# Shaping a nanobody against a Providencia protein

The target is a crAss001_48 related protein from Providencia, possibly one domain of it: MKNRNQQLLNDSALLDLRIRYLVKFIQSRVYQKLPDSEKGLFESQLYSMKTLSSILKMRVDIVNSGK

The starting binder is a 126-residue nanobody: QVQLVESGGGLVQAGGSLRLSCAASGRTDSIFNMGWFRQAQGKEREFVATIAWFSTFTYYTNSVKGRFTISRDDATNTVYLQMNSLKPEDTAIYYCAADTDPSDLLARDEGQYAYWGQGTQVTVSS

Predicted starting complex, target first:
């Protein structure tokens, strides 16, 4: 509930912003022109980032429940 | 190669407004993000705002939210920074920068930007 808890909240929020950025990029015409190998890496990156975001949100829930 | 030229800096009274421009030339089809940074005398250069070249996604440092607006004109390859409600602490050299690496998602770090303009001085008098 001190600086570590605030850092967890900040890290979760920043990750969500980066997820939104990447989703917008994947929907763009610039992305459509990339080689399939690069597209695969971005899609895997998005999947991994969403998984991490879910984990960070579960950690936030533990903190908020009184730990 | 990308070349960037800033303009629009100057002296303005607190509460006033300025619009900075950054004209991009050269390999502008390689630009992924455009950003503004600033450096006050004796301080580290700091992130101000970024705009994604592939969409309308923008992001601002907290101290300028609601006062500064980043925008672009695709026809002229120009990025703008509209600065309103200026404060003396906004006094700095303002730099335009371009990021050409599509793996830089939300590019907030100066190390992510490969190309830089010469800078334009903004001075806000109290």
């Amino acid at each position: 509930m001190k600086n570590r808890n605030q850092q967890l909240l900040n890290d979760s929020a920043l990750l969500d912003l980066r997820i939104r950025y990447l989703v917008k990029f994947i929907q763009s015409r610039v992305y459509q022109k990339l080689p399939d190998s690069e597209k695969g890496l971005f899609e895997s990156q998005l999947y991994s980032m969403k998984t991490l975001s879910s984990i960070l949100k579960m950690r936030v829930d533990i903190v908020n429940s009184g730990k | 190669q990308v070349q960037l030229v800033e303009s629009g800096g100057g002296l303005v009274q607190a509460g006033g407004s300025l619009r900075l421009s950054c004209a991009a030339s050269g390999r502008t089809d390689s630009i992924f993000n455009m950003g503004w940074f600033r450096q006050a005398q004796g301080k580290e250069r700091e992130f101000v705002a970024t705009i994604a070249w592939f969409s309308t996604f923008t992001y601002y440092t907290n101290s300028v939210k609601g006062r500064f607006t980043i925008s672009r004109d695709d026809a002229t390859n120009t990025v703008y920074l509209q600065m309103n409600s200026l404060k003396p602490e906004d006094t700095a050299i303002y730099y335009c920068a371009a990021d050409t690496d599509p793996s830089d998602l939300l590019a907030r770090d100066e190390g992510q930007y490969a190309y830089w303009g010469q800078g334009t001085q903004v001075t806000v008098s109290s």

The site is mostly helical, with hydrophobic L14, L17, L22 and M49, aromatic Y21 and F25, and basic R18, R20 and K24. The binder approaches it with all three variable loops, CDR1 to CDR3. Numbering runs sequentially along each chain and follows no antibody scheme.

All structures here are computed, so read every effect on binding as a prediction. Each mutant is built on, and compared with, the best design so far, called the incumbent.

## Mutant 1: N33F

Binder N33, in CDR1, hydrogen-bonds to target Y21. Once N33F is adopted, the binder is predicted to hold the target far more loosely, and the starting design stays. No reliable pose emerges. Phenylalanine cannot make asparagine's side-chain hydrogen bond, and its ring may crowd Y21.

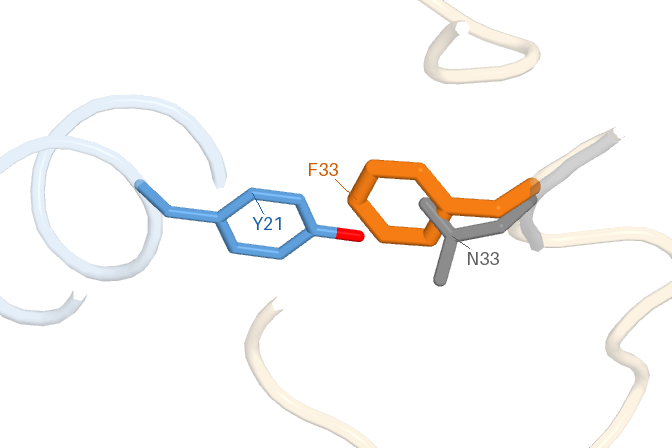
N33F beside target Y21, laid onto the earlier pose, with the old side chain gray, the new one orange and target residues blue. Only one of the repeated predictions is pictured each time, with dashes for its possible hydrogen bonds; some don't hold up in repeat predictions, and the text doesn't count them.

## Mutant 2: F32L, N33Y, F54L, F57L

These CDR1 and CDR2 residues all meet target Y21. Binder F32 also touches F25, F54 reaches K24, F25 and S28, and F57 lies against R20. Our model estimates that the replacements diminish binding, so none is kept. The placement is uncertain. Smaller leucines may cover the helix less well, or tyrosine may be too large at 33.

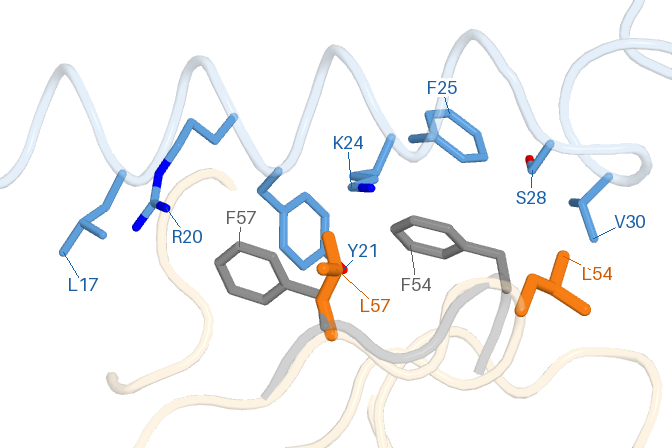
F54L and F57L laid onto the earlier pose, near target R20, Y21, K24 and F25.

## Mutant 3: F32M

Binder F32 rests against the rings of target Y21 and F25. The predicted binding verdict is an improvement, and F32M becomes the incumbent. M32 keeps the F25 contact but leaves Y21, while the backbone of binder L106 gains a hydrogen bond to target R18. Flexible methionine may preserve hydrophobic contact while letting the other loops settle.

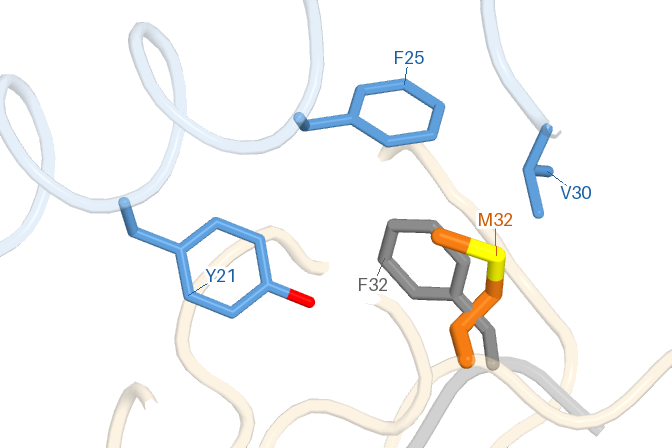
F32M with target Y21, F25 and V30.

## Mutant 4: D99G, D104Y, R108L, E110T

In the binder's CDR3, D99 and E110 have no lasting target contact, the D104 backbone hydrogen-bonds to target R18, and R108 touches L14. This set is predicted to enhance affinity, and all four replacements carry forward.

L108 still meets L14, while G99, Y104 and T110 make no persistent contact. The backbones of binder W53 and F54 gain hydrogen bonds to Y21, and F54 leaves S28. Leucine plausibly suits L14 and removes a positive charge that sat near R18 in the starting design, but no replacement can be credited alone.

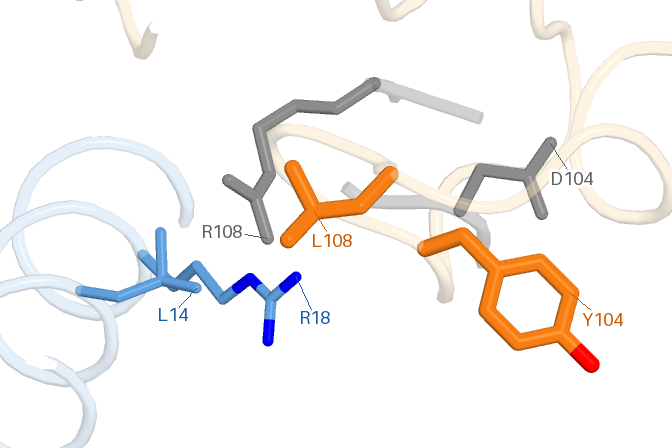
R108L and D104Y with target L14 and R18.

## Mutant 5: T58Y, Y59D, L106I, L108M

Binder T58 grazes target L17, and Y59 and L108 touch L14. L106 lies against L17 and R18, with a backbone hydrogen bond to the latter. With these replacements, modelled binding is much looser, and the incumbent stands. The mutant has no dependable pose. Aspartate beside a hydrophobic patch, or altered branching at 106, could be responsible.

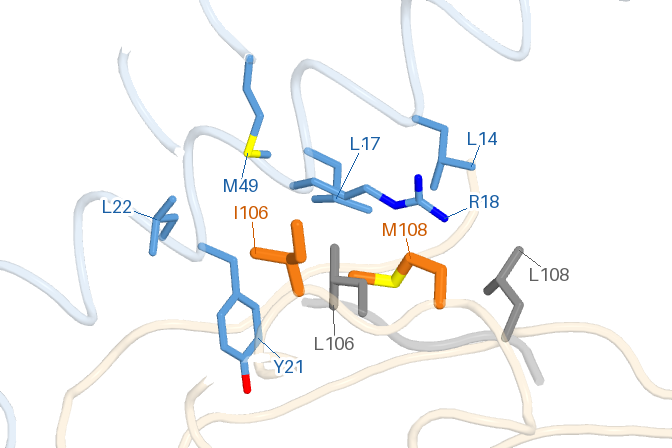
L106I and L108M near target L14, L17 and R18.

## Mutant 6: A52P, F54Y, F57M, L105Y

All four binder residues contact target Y21. F54 also covers F25 and V30, F57 covers L17 and R20, and L105 meets R18 and L22. Our model estimates weaker binding, and the set is dropped.

P52 stays on Y21, Y54 shifts toward K24 and S28, and M57 trades L17 for K24. Y105 reaches F25 and hydrogen-bonds to the R18 backbone. Binder M32 and W53 lose backbone hydrogen bonds to Y21, while T58 gains one. The rearrangement may cost more than it returns, though the cause is not isolated.

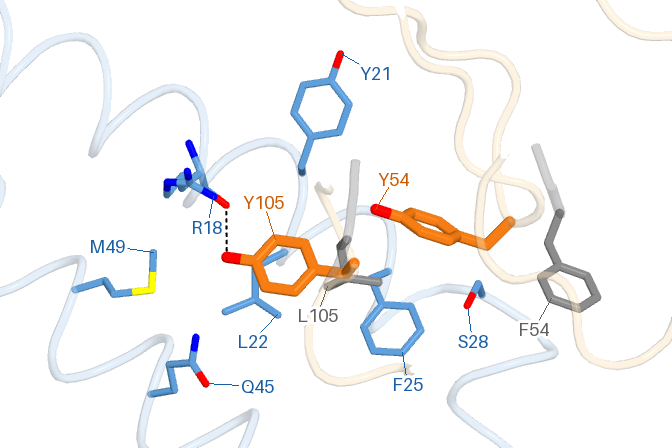
L105Y and F54Y near target R18, Y21, L22 and F25, with the old binder laid onto the new pose.

## Mutant 7: A52V, S103L, L105I, L106K

Binder A52 touches target Y21, and S103 brushes F42 and Q45. L105 and L106 together cover L17, R18, Y21 and L22. The computed verdict is much worse binding, so the incumbent remains. No convincing pose is found. Lysine at 106 would bring a positive charge near R18, one plausible penalty among these changes.

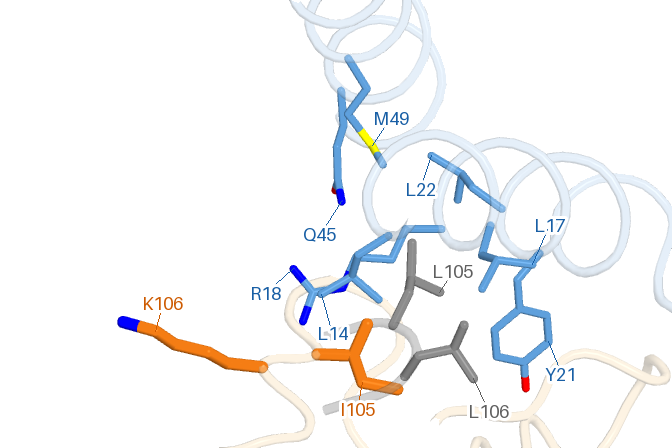
L105I and L106K laid onto the earlier pose, near target L17, R18, Y21 and L22.

## Mutant 8: A107P, Q112E

Neither A107 nor Q112, both in the binder's CDR3, has a stable target contact. The pair is predicted to raise affinity and forms the new incumbent.

P107 now rests on target Y21, while E112 has no steady partner. Binder N33 regains its hydrogen bond to Y21 and packs against it, F54 picks up K24, and M32 and A52 lose contact with Y21. Proline may stiffen the loop and offer a surface for the tyrosine ring, but a contribution from E112 cannot be excluded.

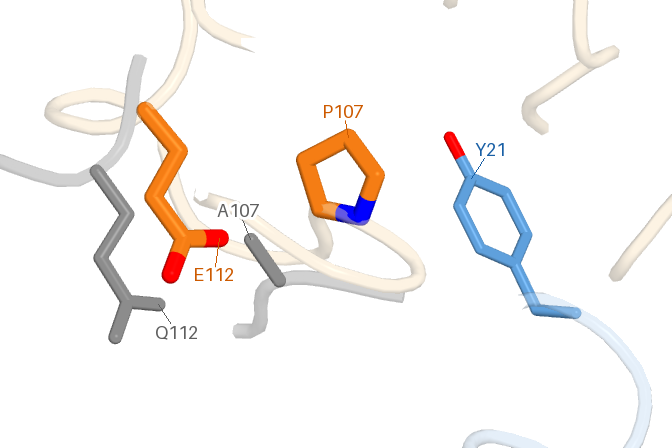
A107P and Q112E, with target Y21.

## Mutant 9: F54T

Binder F54 spans target Y21, K24, F25 and S28. Once threonine takes its place, the binder is expected to bind more loosely, and F54 is retained. T54 touches only F25 and V30. Binder A52 picks up Y21 and F57 picks up K24, but these contacts apparently cannot replace a broad aromatic face.

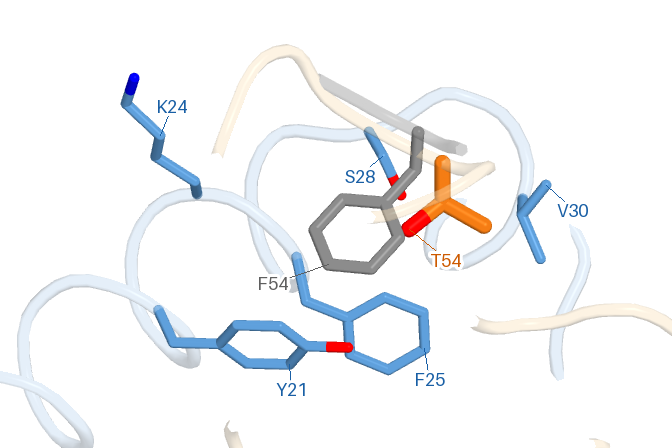
F54T with target Y21, K24, F25, S28 and V30.

## Mutant 10: Y104F, L106F

Binder Y104 only skims target Y21. L106 lies against L17, R18 and Y21, its backbone hydrogen-bonded to R18. Our model estimates a large loss of binding, and the pair is discarded. F104 grazes R18, F106 keeps the leucine's contacts and adds L14, and binder L105 gains F42. These contacts do not explain the loss.

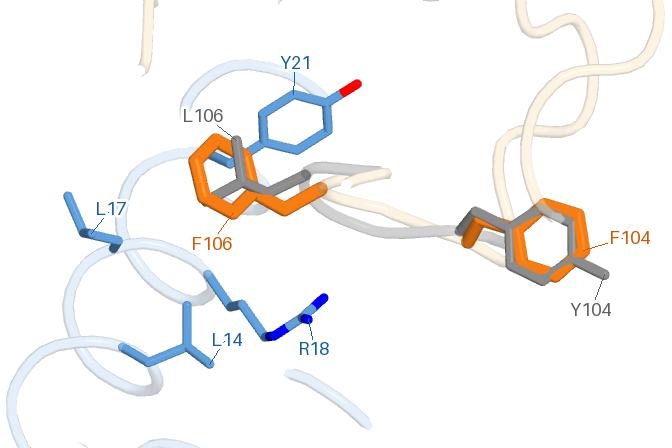
L106F and Y104F with target L14, L17, R18 and Y21.

## Mutant 11: N33M

Binder N33 both packs against and hydrogen-bonds to target Y21. Binding is predicted to worsen, and asparagine stays. M33 keeps the packing without the hydrogen bond. Binder P107 also leaves Y21, and L106 loses its backbone bond to R18. Together with N33F, this suggests that a small polar side chain here helps seat the binder.

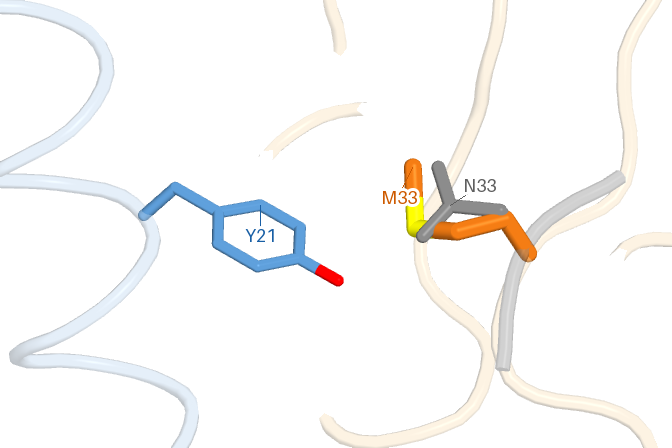
N33M with target Y21.

## Mutant 12: F57R

Binder F57 covers target L17, R20 and Y21. In the modelled complex, F57R sharply reduces affinity and is not kept. There is no trustworthy pose to inspect. Arginine probably loses hydrophobic packing while adding positive charge near target R20 and K24.

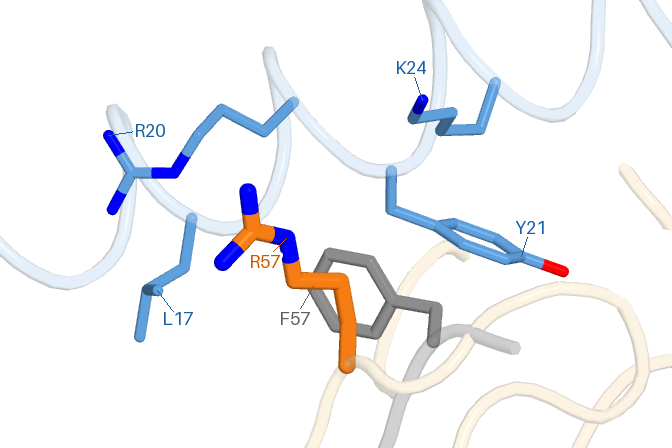
F57R with target L17, R20, Y21 and K24.

## Mutant 13: M32E

Binder M32 sits against target F25. With M32E adopted, predicted binding is looser, so methionine remains. E32 makes only glancing contact with Y21, F25 and V30. Although similar in length to methionine, glutamate likely prefers water to these largely nonpolar neighbours.

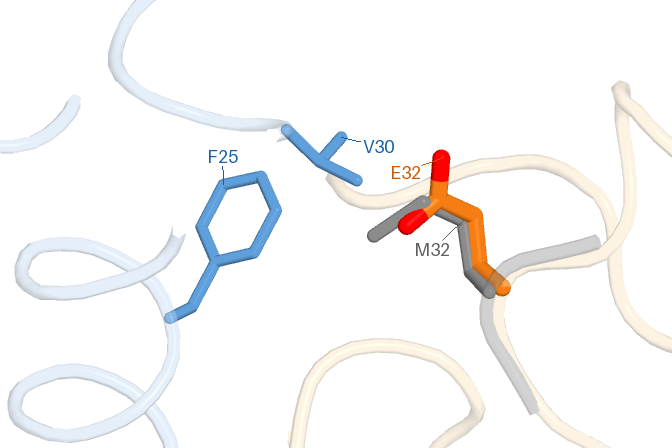
M32E with target F25 and V30.

## Mutant 14: L106F

Binder L106, which contacts target L17, R18 and Y21, is now replaced alone. Our model estimates that binding falls steeply, and the incumbent is unchanged. F106 again adds L14, but this time the backbone hydrogen bonds from binder 105 and 106 to R18 disappear.

This replacement could by itself account for mutant 10. Since the backbone bonds survived there, their loss cannot be the whole explanation. The ring may simply fit less well than leucine despite its wider reach.

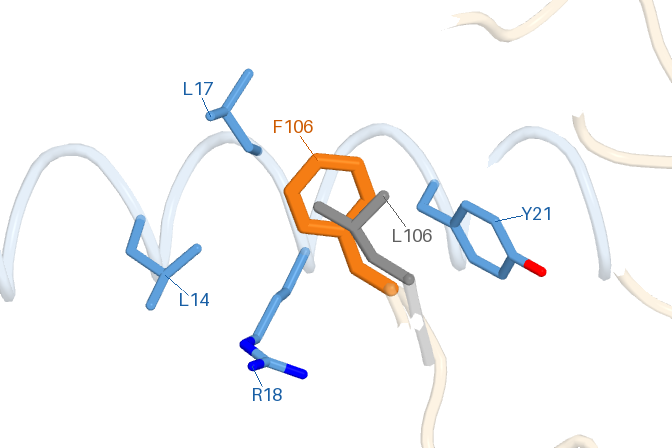
L106F with target L14, L17, R18 and Y21.

## Mutant 15: F54S

Serine replaces the binder ring that covers target Y21, K24, F25 and S28. The computed verdict is weaker binding, and F54 stays. S54 touches only V30, while binder A52 meets Y21, and S55 and F57 meet K24. As with threonine, the neighbours seem unable to make up for the missing ring.

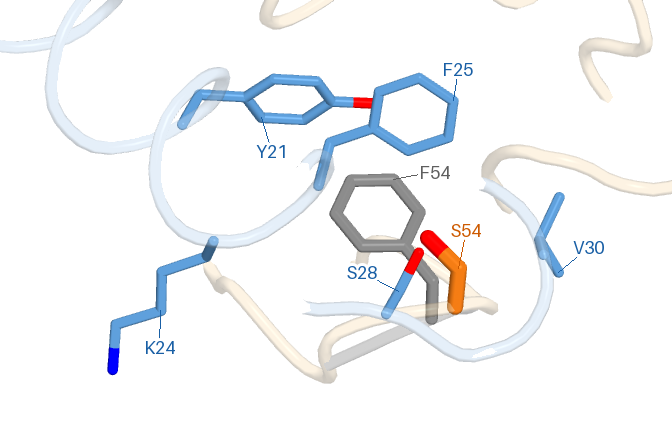
F54S with target Y21, K24, F25, S28 and V30.

## Mutant 16: N33P, F54W, P102S, L108M

Binder N33 hydrogen-bonds to target Y21, F54 spans Y21, K24, F25 and S28, P102 touches F25 and F42, and L108 brushes L14 and R18. This combination is predicted to reduce affinity greatly and is set aside. Its pose is unresolved. Losing the asparagine, enlarging the ring at 54 and exchanging prolines between loops could each contribute.

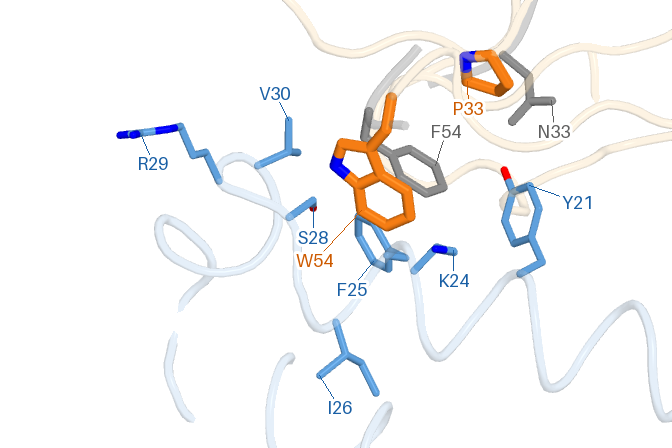
F54W and N33P laid onto the earlier pose, near target Y21, K24, F25 and S28.

## The resulting design

The best design is mutant 8, carrying F32M, D99G, D104Y, A107P, R108L, E110T and Q112E: QVQLVESGGGLVQAGGSLRLSCAASGRTDSIMNMGWFRQAQGKEREFVATIAWFSTFTYYTNSVKGRFTISRDDATNTVYLQMNSLKPEDTAIYYCAAGTDPSYLLPLDTGEYAYWGQGTQVTVSS

It is predicted to bind far better than the starting design, with moderate confidence in the modelled interface.

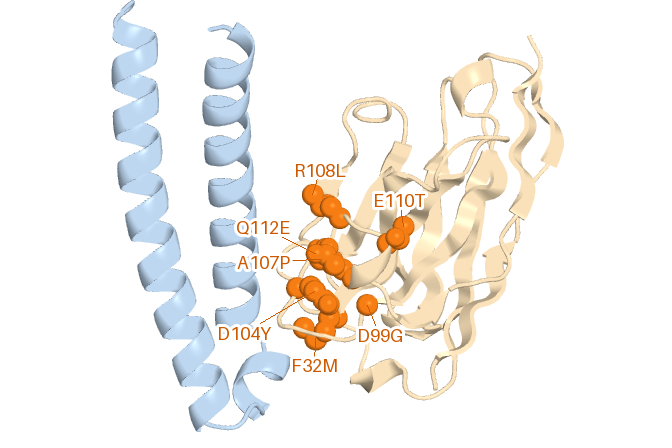
The final complex, with the target pale blue, the binder pale orange and side chains that differ from the start as orange spheres.

## What this target wants

The predictions favor a binder that surrounds target Y21 and covers the hydrophobic surface on either side. In CDR1, that means flexible, nonpolar methionine at 32 against F25, and asparagine at 33 to hydrogen-bond to Y21. In CDR2, they favor phenylalanine at 54 across Y21, K24, F25 and S28, and at 57 across L17, R20 and Y21, with Y59 also on L17.

In CDR3, P102 meets target F25 and F42. Leucines at 105 and 106 cover L17, Y21, L22 and M49 while their backbones hydrogen-bond to R18, and P107 adds packing on Y21. Of these, only 106 was tested alone, so support for the others is less direct.

The predictions argue against glutamate at 32, large hydrophobic residues at 33, small polar residues at 54, positive charge at 57 and phenylalanine at 106. Shape appears to matter more than reach, since a side chain can touch more of this target and still lower predicted affinity.